Designing a minibinder against a putative acetyltransferase

The target is a putative acetyltransferase from Symmachiella dynata, and the sequence used here may be a single domain of the protein.

Target sequence: MRHASASDLEFIAESFVKIPRFMQSGETDAYIAALPTQVDDSIRELASRYICDDDRIALVVESEGQLIACLLGEIRQPSLTAANLGDVGFISICWVEPQFRNSGCAAKLVSEAEEWFCSRGIELLEVSYMAKNETAANVWQQLGFEPFRVLAYKSLAGD

The binder is a 63-residue miniprotein that faces it with five strands and a loop.

Starting binder sequence: LDSIEEKQAKDGSTMFVLRAHDKETGINYLIYLIYNPKENTLVILLYENKDGVEIFTRYDYQL

Predicted structure:
Amino acid sequence: MRHASASDLEFIAESFVKIPRFMQSGETDAYIAALPTQVDDSIRELASRYICDDDRIALVVESEGQLIACLLGEIRQPSLTAANLGDVGFISICWVEPQFRNSGCAAKLVSEAEEWFCSRGIELLEVSYMAKNETAANVWQQLGFEPFRVLAYKSLAGD
Amino acid sequence: LDSIEEKQAKDGSTMFVLRAHDKETGINYLIYLIYNPKENTLVILLYENKDGVEIFTRYDYQL
């Protein structure tokens, strides 16, 4: 496990569409079906910010010369802006390739990210995951994250 | 050549982001040139886009 190098950009960019692709291969709804499944230039620009920006972190895991997992995080304002908590750490992506799941990669990635956030004076971490993704919910709760908000949507077009 | 942007990555690499459009072929190019001075390596990420189809090619050079 290491910090991403600039040459890892393509893998980092692909990480933004891996969860949508995984969710669209199983049970899906209209909202999940609308998530992006292909990388475009705007996603590459976003990925480069995790490699370049001092207030962002990108961690990768290599196995036998191949990247198999990553974590992307950033320092930002809390999701509940009225909370007046100061800046928090936010984990944007934590992806582990299916064949490497249950290998402890996610726990190691999160532990390293916690150390990084702590070194920057951050005392609170947030993560977001899709409400229908029960596997993610269980993993994050085992890692000590407590759910505190649900976002819900309603389509007004073509009821 | 439509644009060049220079970025400095946290690993000490310099990233150049080049965008171009070839009117004769209709191909839109997005090219990342990534130079790592510590390793003296150049990585090129080439994205060629035409009619909604994207082709990705990666080149790795030890200089």

The site lies near the target's N-terminus. It includes the loop from S5 to D8, helical residues L9, E10 and E14, a second helical stretch with D41, R44, E45, S48, Y50, I51 and C52, and the nearby D53, D54 and R56. All structures and effects on binding described here come from computer prediction, not from laboratory measurement.

Mutations are always in the binder, and the target's residues are marked as such. Each trial is made on, and compared with, the current lead, which at first is the starting design.

1. What happens when Q8T, K10M and S13W are made together? The combination is predicted to be severely damaging, and no reliable bound structure emerges. Q8 and S13, on the first and second strands, only graze the target. Loop residue K10, however, hydrogen bonds to the backbone of target Y50, D53 and R56. Methionine has no amino group to do this, a plausible cause, although the bulky tryptophan may also interfere. The starting design remains the current lead.

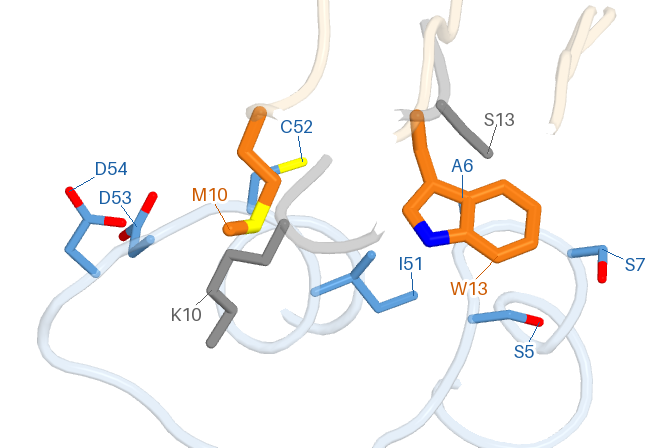
K10M and S13W near target A6, I51, C52 and D53, overlaid on the earlier pose, with old side chains gray, new ones orange and target residues blue. Each close-up shows one of several predicted models, with close polar atoms joined by dashes; only those that persist from model to model count as bonds in the text.

2. How does the binder respond to K7Q with K10H? This pair is predicted to be damaging and is set aside. On the first strand, Q7 keeps the lysine's hydrogen bond to target S48 but loses its salt bridge with target E45 and its packing on target C52. H10 still bonds to the target backbone, now at I51, C52 and D53, without reaching Y50 or R56. Both lysines give up a dependable positive charge, and either change could be responsible.

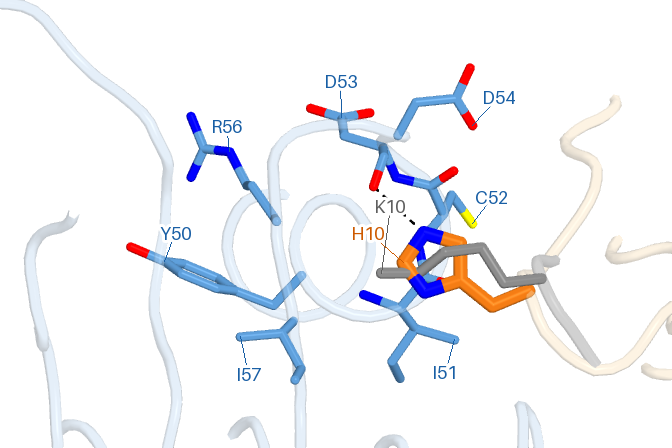
K10H beside target Y50, I51, C52, D53 and R56.

3. What do I4V, E5R and F56K do? They are predicted to be advantageous, and this variant becomes the current lead. Position 4 has no lasting target contact before or after. On the first strand, E5 sits near the like-charged target E45, whereas R5 forms a salt bridge with it. On the fifth strand, K56 replaces packing on target E10 with salt bridges to target E10 and E14, despite the positive target R44 nearby. Binder Y47 also gains a hydrogen bond and packing with target E10. Better charge matching probably explains the gain, though no mutation is isolated.

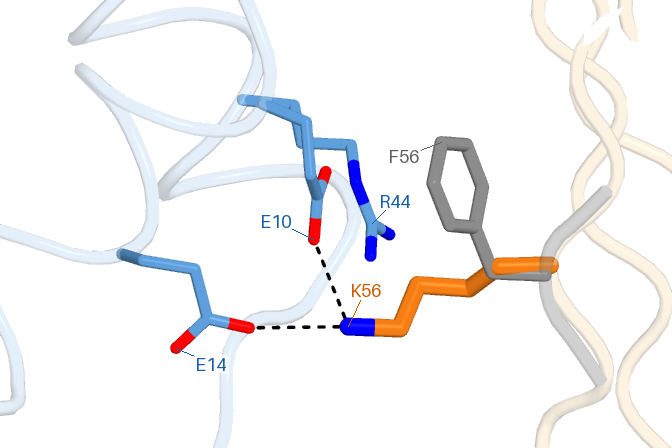
F56K with target E10, E14 and R44.

4. How do S13L and M15Q fare on the second strand? The predicted effect is highly damaging, leaving no trustworthy pose, so neither is kept. In the current lead, S13 brushes target A6 and M15 rests against it. A polar glutamine may suit that small hydrophobic side chain poorly, and leucine may crowd it, but without a pose these remain guesses.

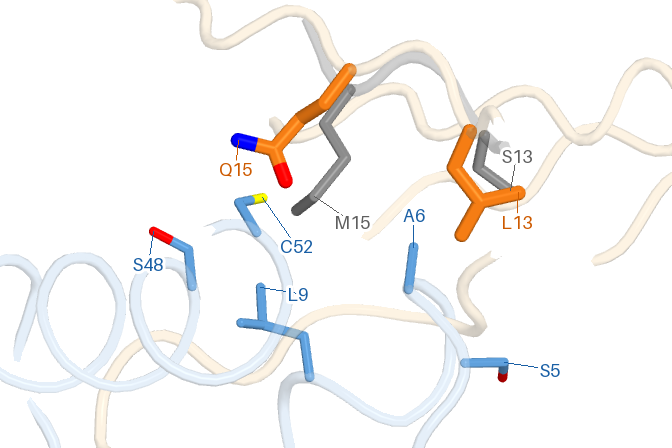
M15Q and S13L near target S5, A6 and L9, overlaid on the earlier pose.

5. What follows from K7G, L45M and Y47D? Together they are predicted to be very damaging, and the binder cannot be placed with confidence. Glycine removes the side chain that meets target E45, S48 and C52. On the fourth strand, methionine alters the residue lying against target L9, while aspartate replaces a tyrosine that touches target E10 and R44. That new negative charge may be repelled by target E10. The current lead stands.

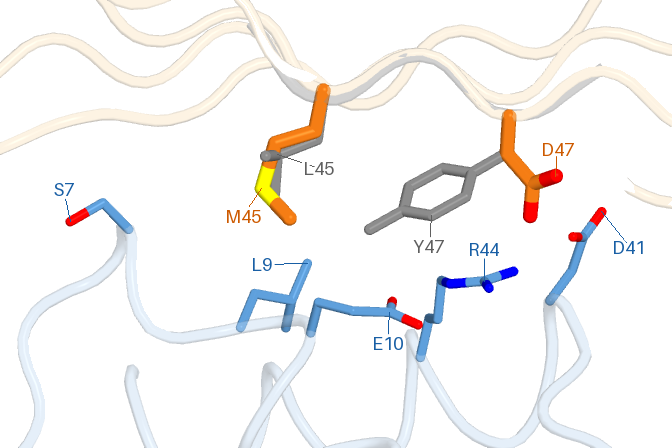
Y47D and L45M near target L9, E10 and R44, overlaid on the earlier pose.

6. What if K10M is paired with L30F? Prediction finds this strongly damaging, and the pair is dropped. M10 retains the main-chain hydrogen bond with target I51 but loses the bonds to the backbone of target Y50, D53 and R56, along with the lysine's packing. On the third strand, F30 lies against target D41 much as leucine does. The lost contacts point toward position 10, although phenylalanine may carry a cost of its own.

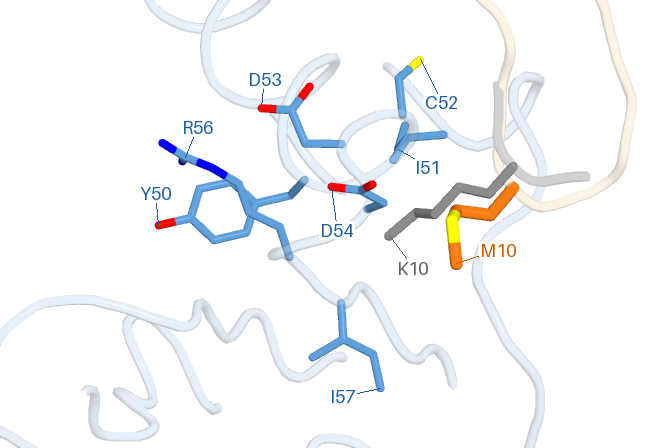
K10M beside target Y50, I51, C52, D53 and R56.

7. What is the effect of Y32S and K56E? They are predicted to be severely damaging, yield no dependable complex, and are discarded. Y32, on the third strand, covers target L9 and R44, a surface too broad for serine. Glutamate at 56 would face target E10 and E14, presumably turning attraction into repulsion.

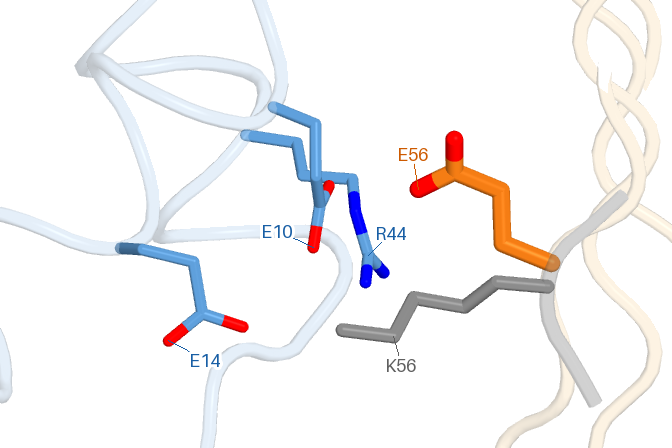
K56E near target E10, E14 and R44, overlaid on the earlier pose.

8. How does D11S combined with R19E compare? The change is predicted to be damaging, so the current lead is unchanged. In the loop, S11 still touches target S5 but lacks the aspartate's hydrogen bond to the backbone of target A6. Neighboring K10 gains a bond to the backbone of target I51 while losing packing on target I51 and D53. On the second strand, E19 loses the arginine's faint contact with target D41. A less well seated loop is one possible explanation.

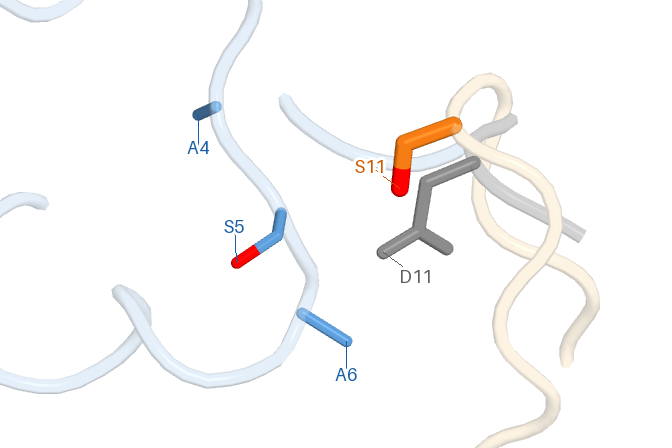
D11S beside target A4, S5 and A6.

9. What about K7S and D11T? A heavily damaging result is predicted, with no convincing binding pose, and neither goes forward. Serine is too short and uncharged to replace the K7 salt bridge with target E45. Threonine may not reproduce the hydrogen bond from D11 to target A6, so the binder could be losing its hold in separate places at once.

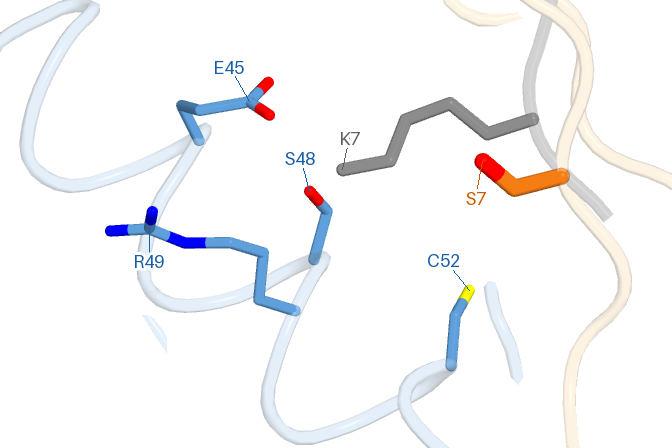
K7S with target E45, S48, R49 and C52.

10. What comes of Q8K, R19K and L45Y? This set is predicted to be advantageous and gives the new current lead. The lysines only graze target C52 and D41, as their predecessors do. At 45, leucine touches just target L9, whereas tyrosine spreads across target S7, L9 and E10 and hydrogen bonds to the backbone of that serine. Binder M15 now reaches target L9 too. A ring with a polar tip seems well matched to this mixed surface, though the added positive charge could also help.

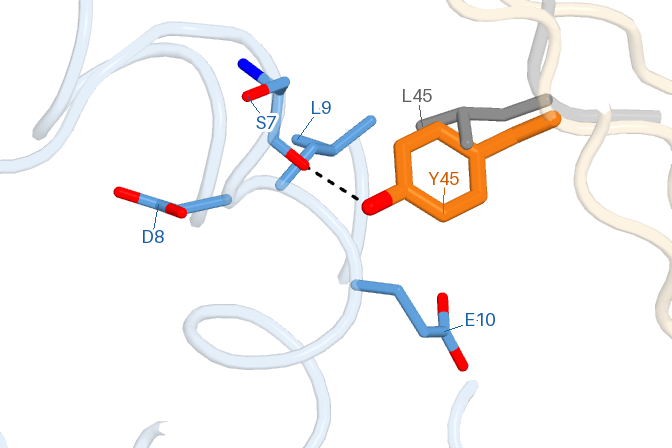
L45Y against target S7, D8, L9 and E10.

11. Where do K7G, D11I and Y32D take the design? They are predicted to be extremely damaging, and with no credible pose the current lead stays. Glycine cannot pair with target E45, and isoleucine has no polar side chain for the backbone of target A6. Aspartate swaps the ring over target L9 and R44 for a small negative group near target E45. Any of these could contribute.

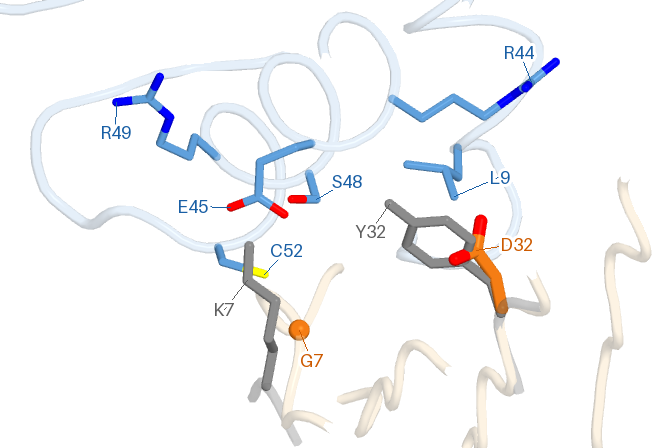
Y32D and K7G near target L9, R44, E45, S48 and C52, overlaid on the earlier pose.

12. What happens with Y45L and K56F, which restore the starting residues? The reversal is predicted to be damaging and is not adopted. L45 again touches only target L9, and F56 leans on target E10 with no salt bridges. Binder M15 also loses target L9, and binder Y47 loses target E10. This supports the value of Y45 and K56 as a pair, without separating their shares.

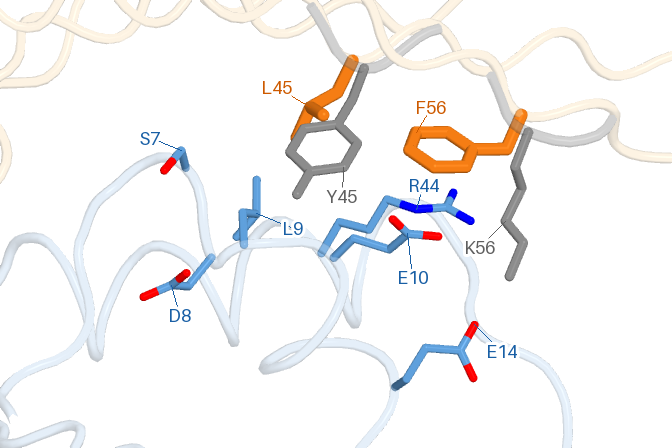
Y45L and K56F with target S7, L9, E10, E14 and R44.

13. How do K8W, A9L and Y32D perform? The prediction is sharply damaging, with the binding position left uncertain, so the current lead holds. On the first strand, K8 skims target C52, and A9 skims target A6, I51 and C52. Larger residues might add packing there but might equally clash. Since Y32D also removes the ring over target L9 and R44, their own effect is unknown.

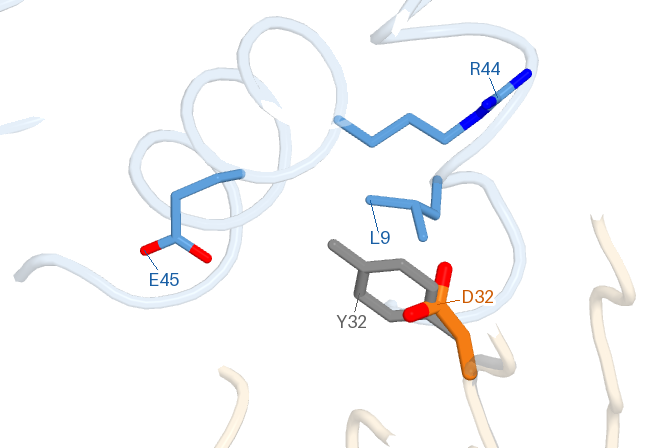
Y32D near target L9, R44 and E45, overlaid on the earlier pose.

14. What do R5K and A9S bring? They are predicted to be damaging and are left behind. S9 makes the same light contacts as alanine, but K5 does not keep the salt bridge with target E45. Charge alone may not suffice here, since arginine reaches farther and offers a broader hydrogen-bonding group. A cost from the serine cannot be excluded.

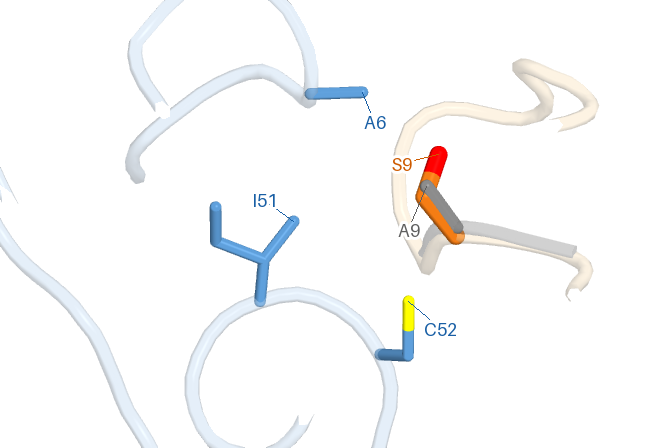
A9S beside target A6, I51 and C52.

15. How does the design take R5G, L30F and V43I? These are predicted to be profoundly damaging, produce no reliable pose, and are rejected. Glycine removes the arginine that pairs with target E45 and may loosen the first strand. The other mutations add bulk against target D41 and, on the fourth strand, against target S7. L30F also features in trial 6, but its effect is never seen alone.

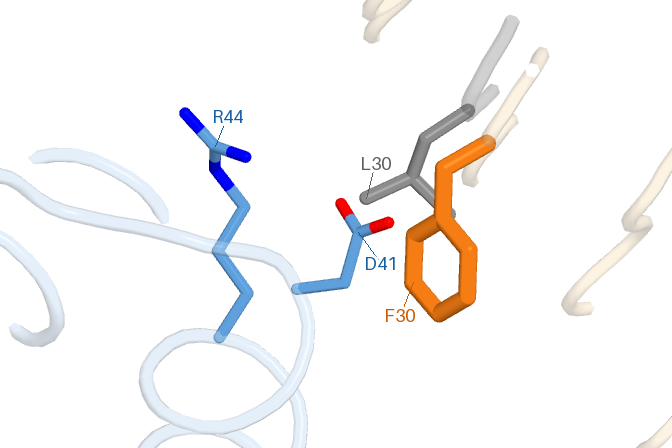
L30F with target D41 and R44.

16. What results from L30V and Y32W? The pair is predicted to be advantageous and becomes the current lead. V30 pulls back to a light touch on target D41. W32 keeps the tyrosine's packing on target L9 and R44 and extends it to target E45 and S48. The wider ring plausibly outweighs the loss of binder K7's hydrogen bond to target S48 and binder M15's contact with target L9, though the smaller valine may help as well.

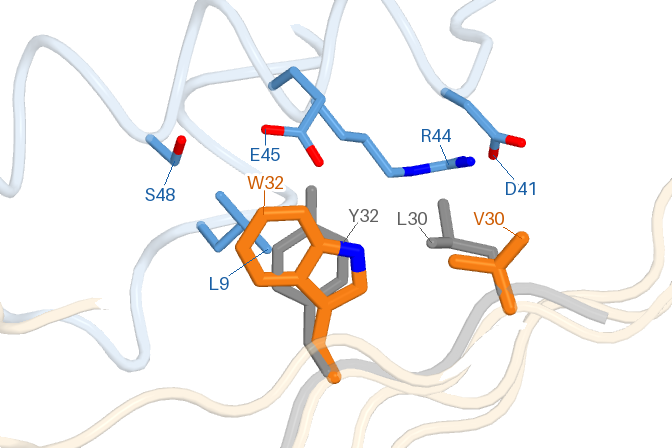
Y32W and L30V with target L9, D41, R44, E45 and S48.

The design from trial 16 is the best overall. It carries I4V, E5R, Q8K, R19K, L30V, Y32W, L45Y and F56K, is predicted to be far better than the start, and has a confidently modelled interface.

Final binder sequence: LDSVREKKAKDGSTMFVLKAHDKETGINYVIWLIYNPKENTLVIYLYENKDGVEIKTRYDYQL

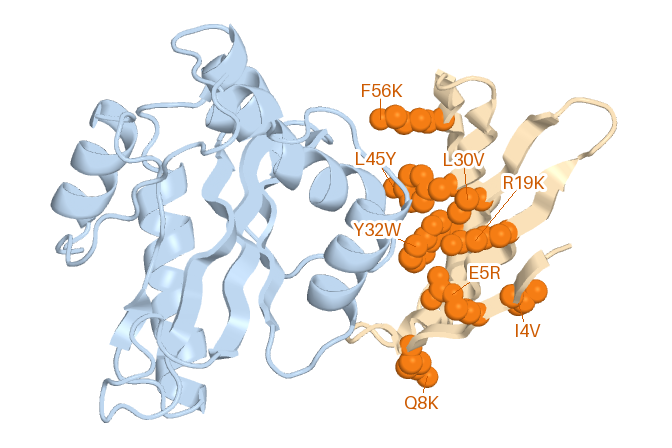
The whole final complex, with the target pale blue, the binder pale orange and side chains that differ from the start as orange spheres.

For this target, the predictions favor long, positive side chains facing its acidic residues: binder R5 and K7 at target E45, and binder K56 at target E10 and E14. They also favor a loop that grips the target's backbone, with K10 reaching target Y50, D53 and R56, and D11 reaching target A6. Between these, aromatic residues suit the surface around target L9, E10 and R44, with tryptophan at binder position 32 and tyrosines at 45 and 47. Binder M15, I34, V43 and R58 line target A6 and S7, and binder E54 pairs with target R44, though these positions are little explored.

The predictions argue against replacing K7, K10 or D11, exchanging R5 for lysine or glycine, putting small polar residues at 32, or placing acids at 47 and 56. Extra bulk at 13 and 30 appears only in poorer variants. Because every trial combines mutations, these preferences are inferences, firmest where several trials agree.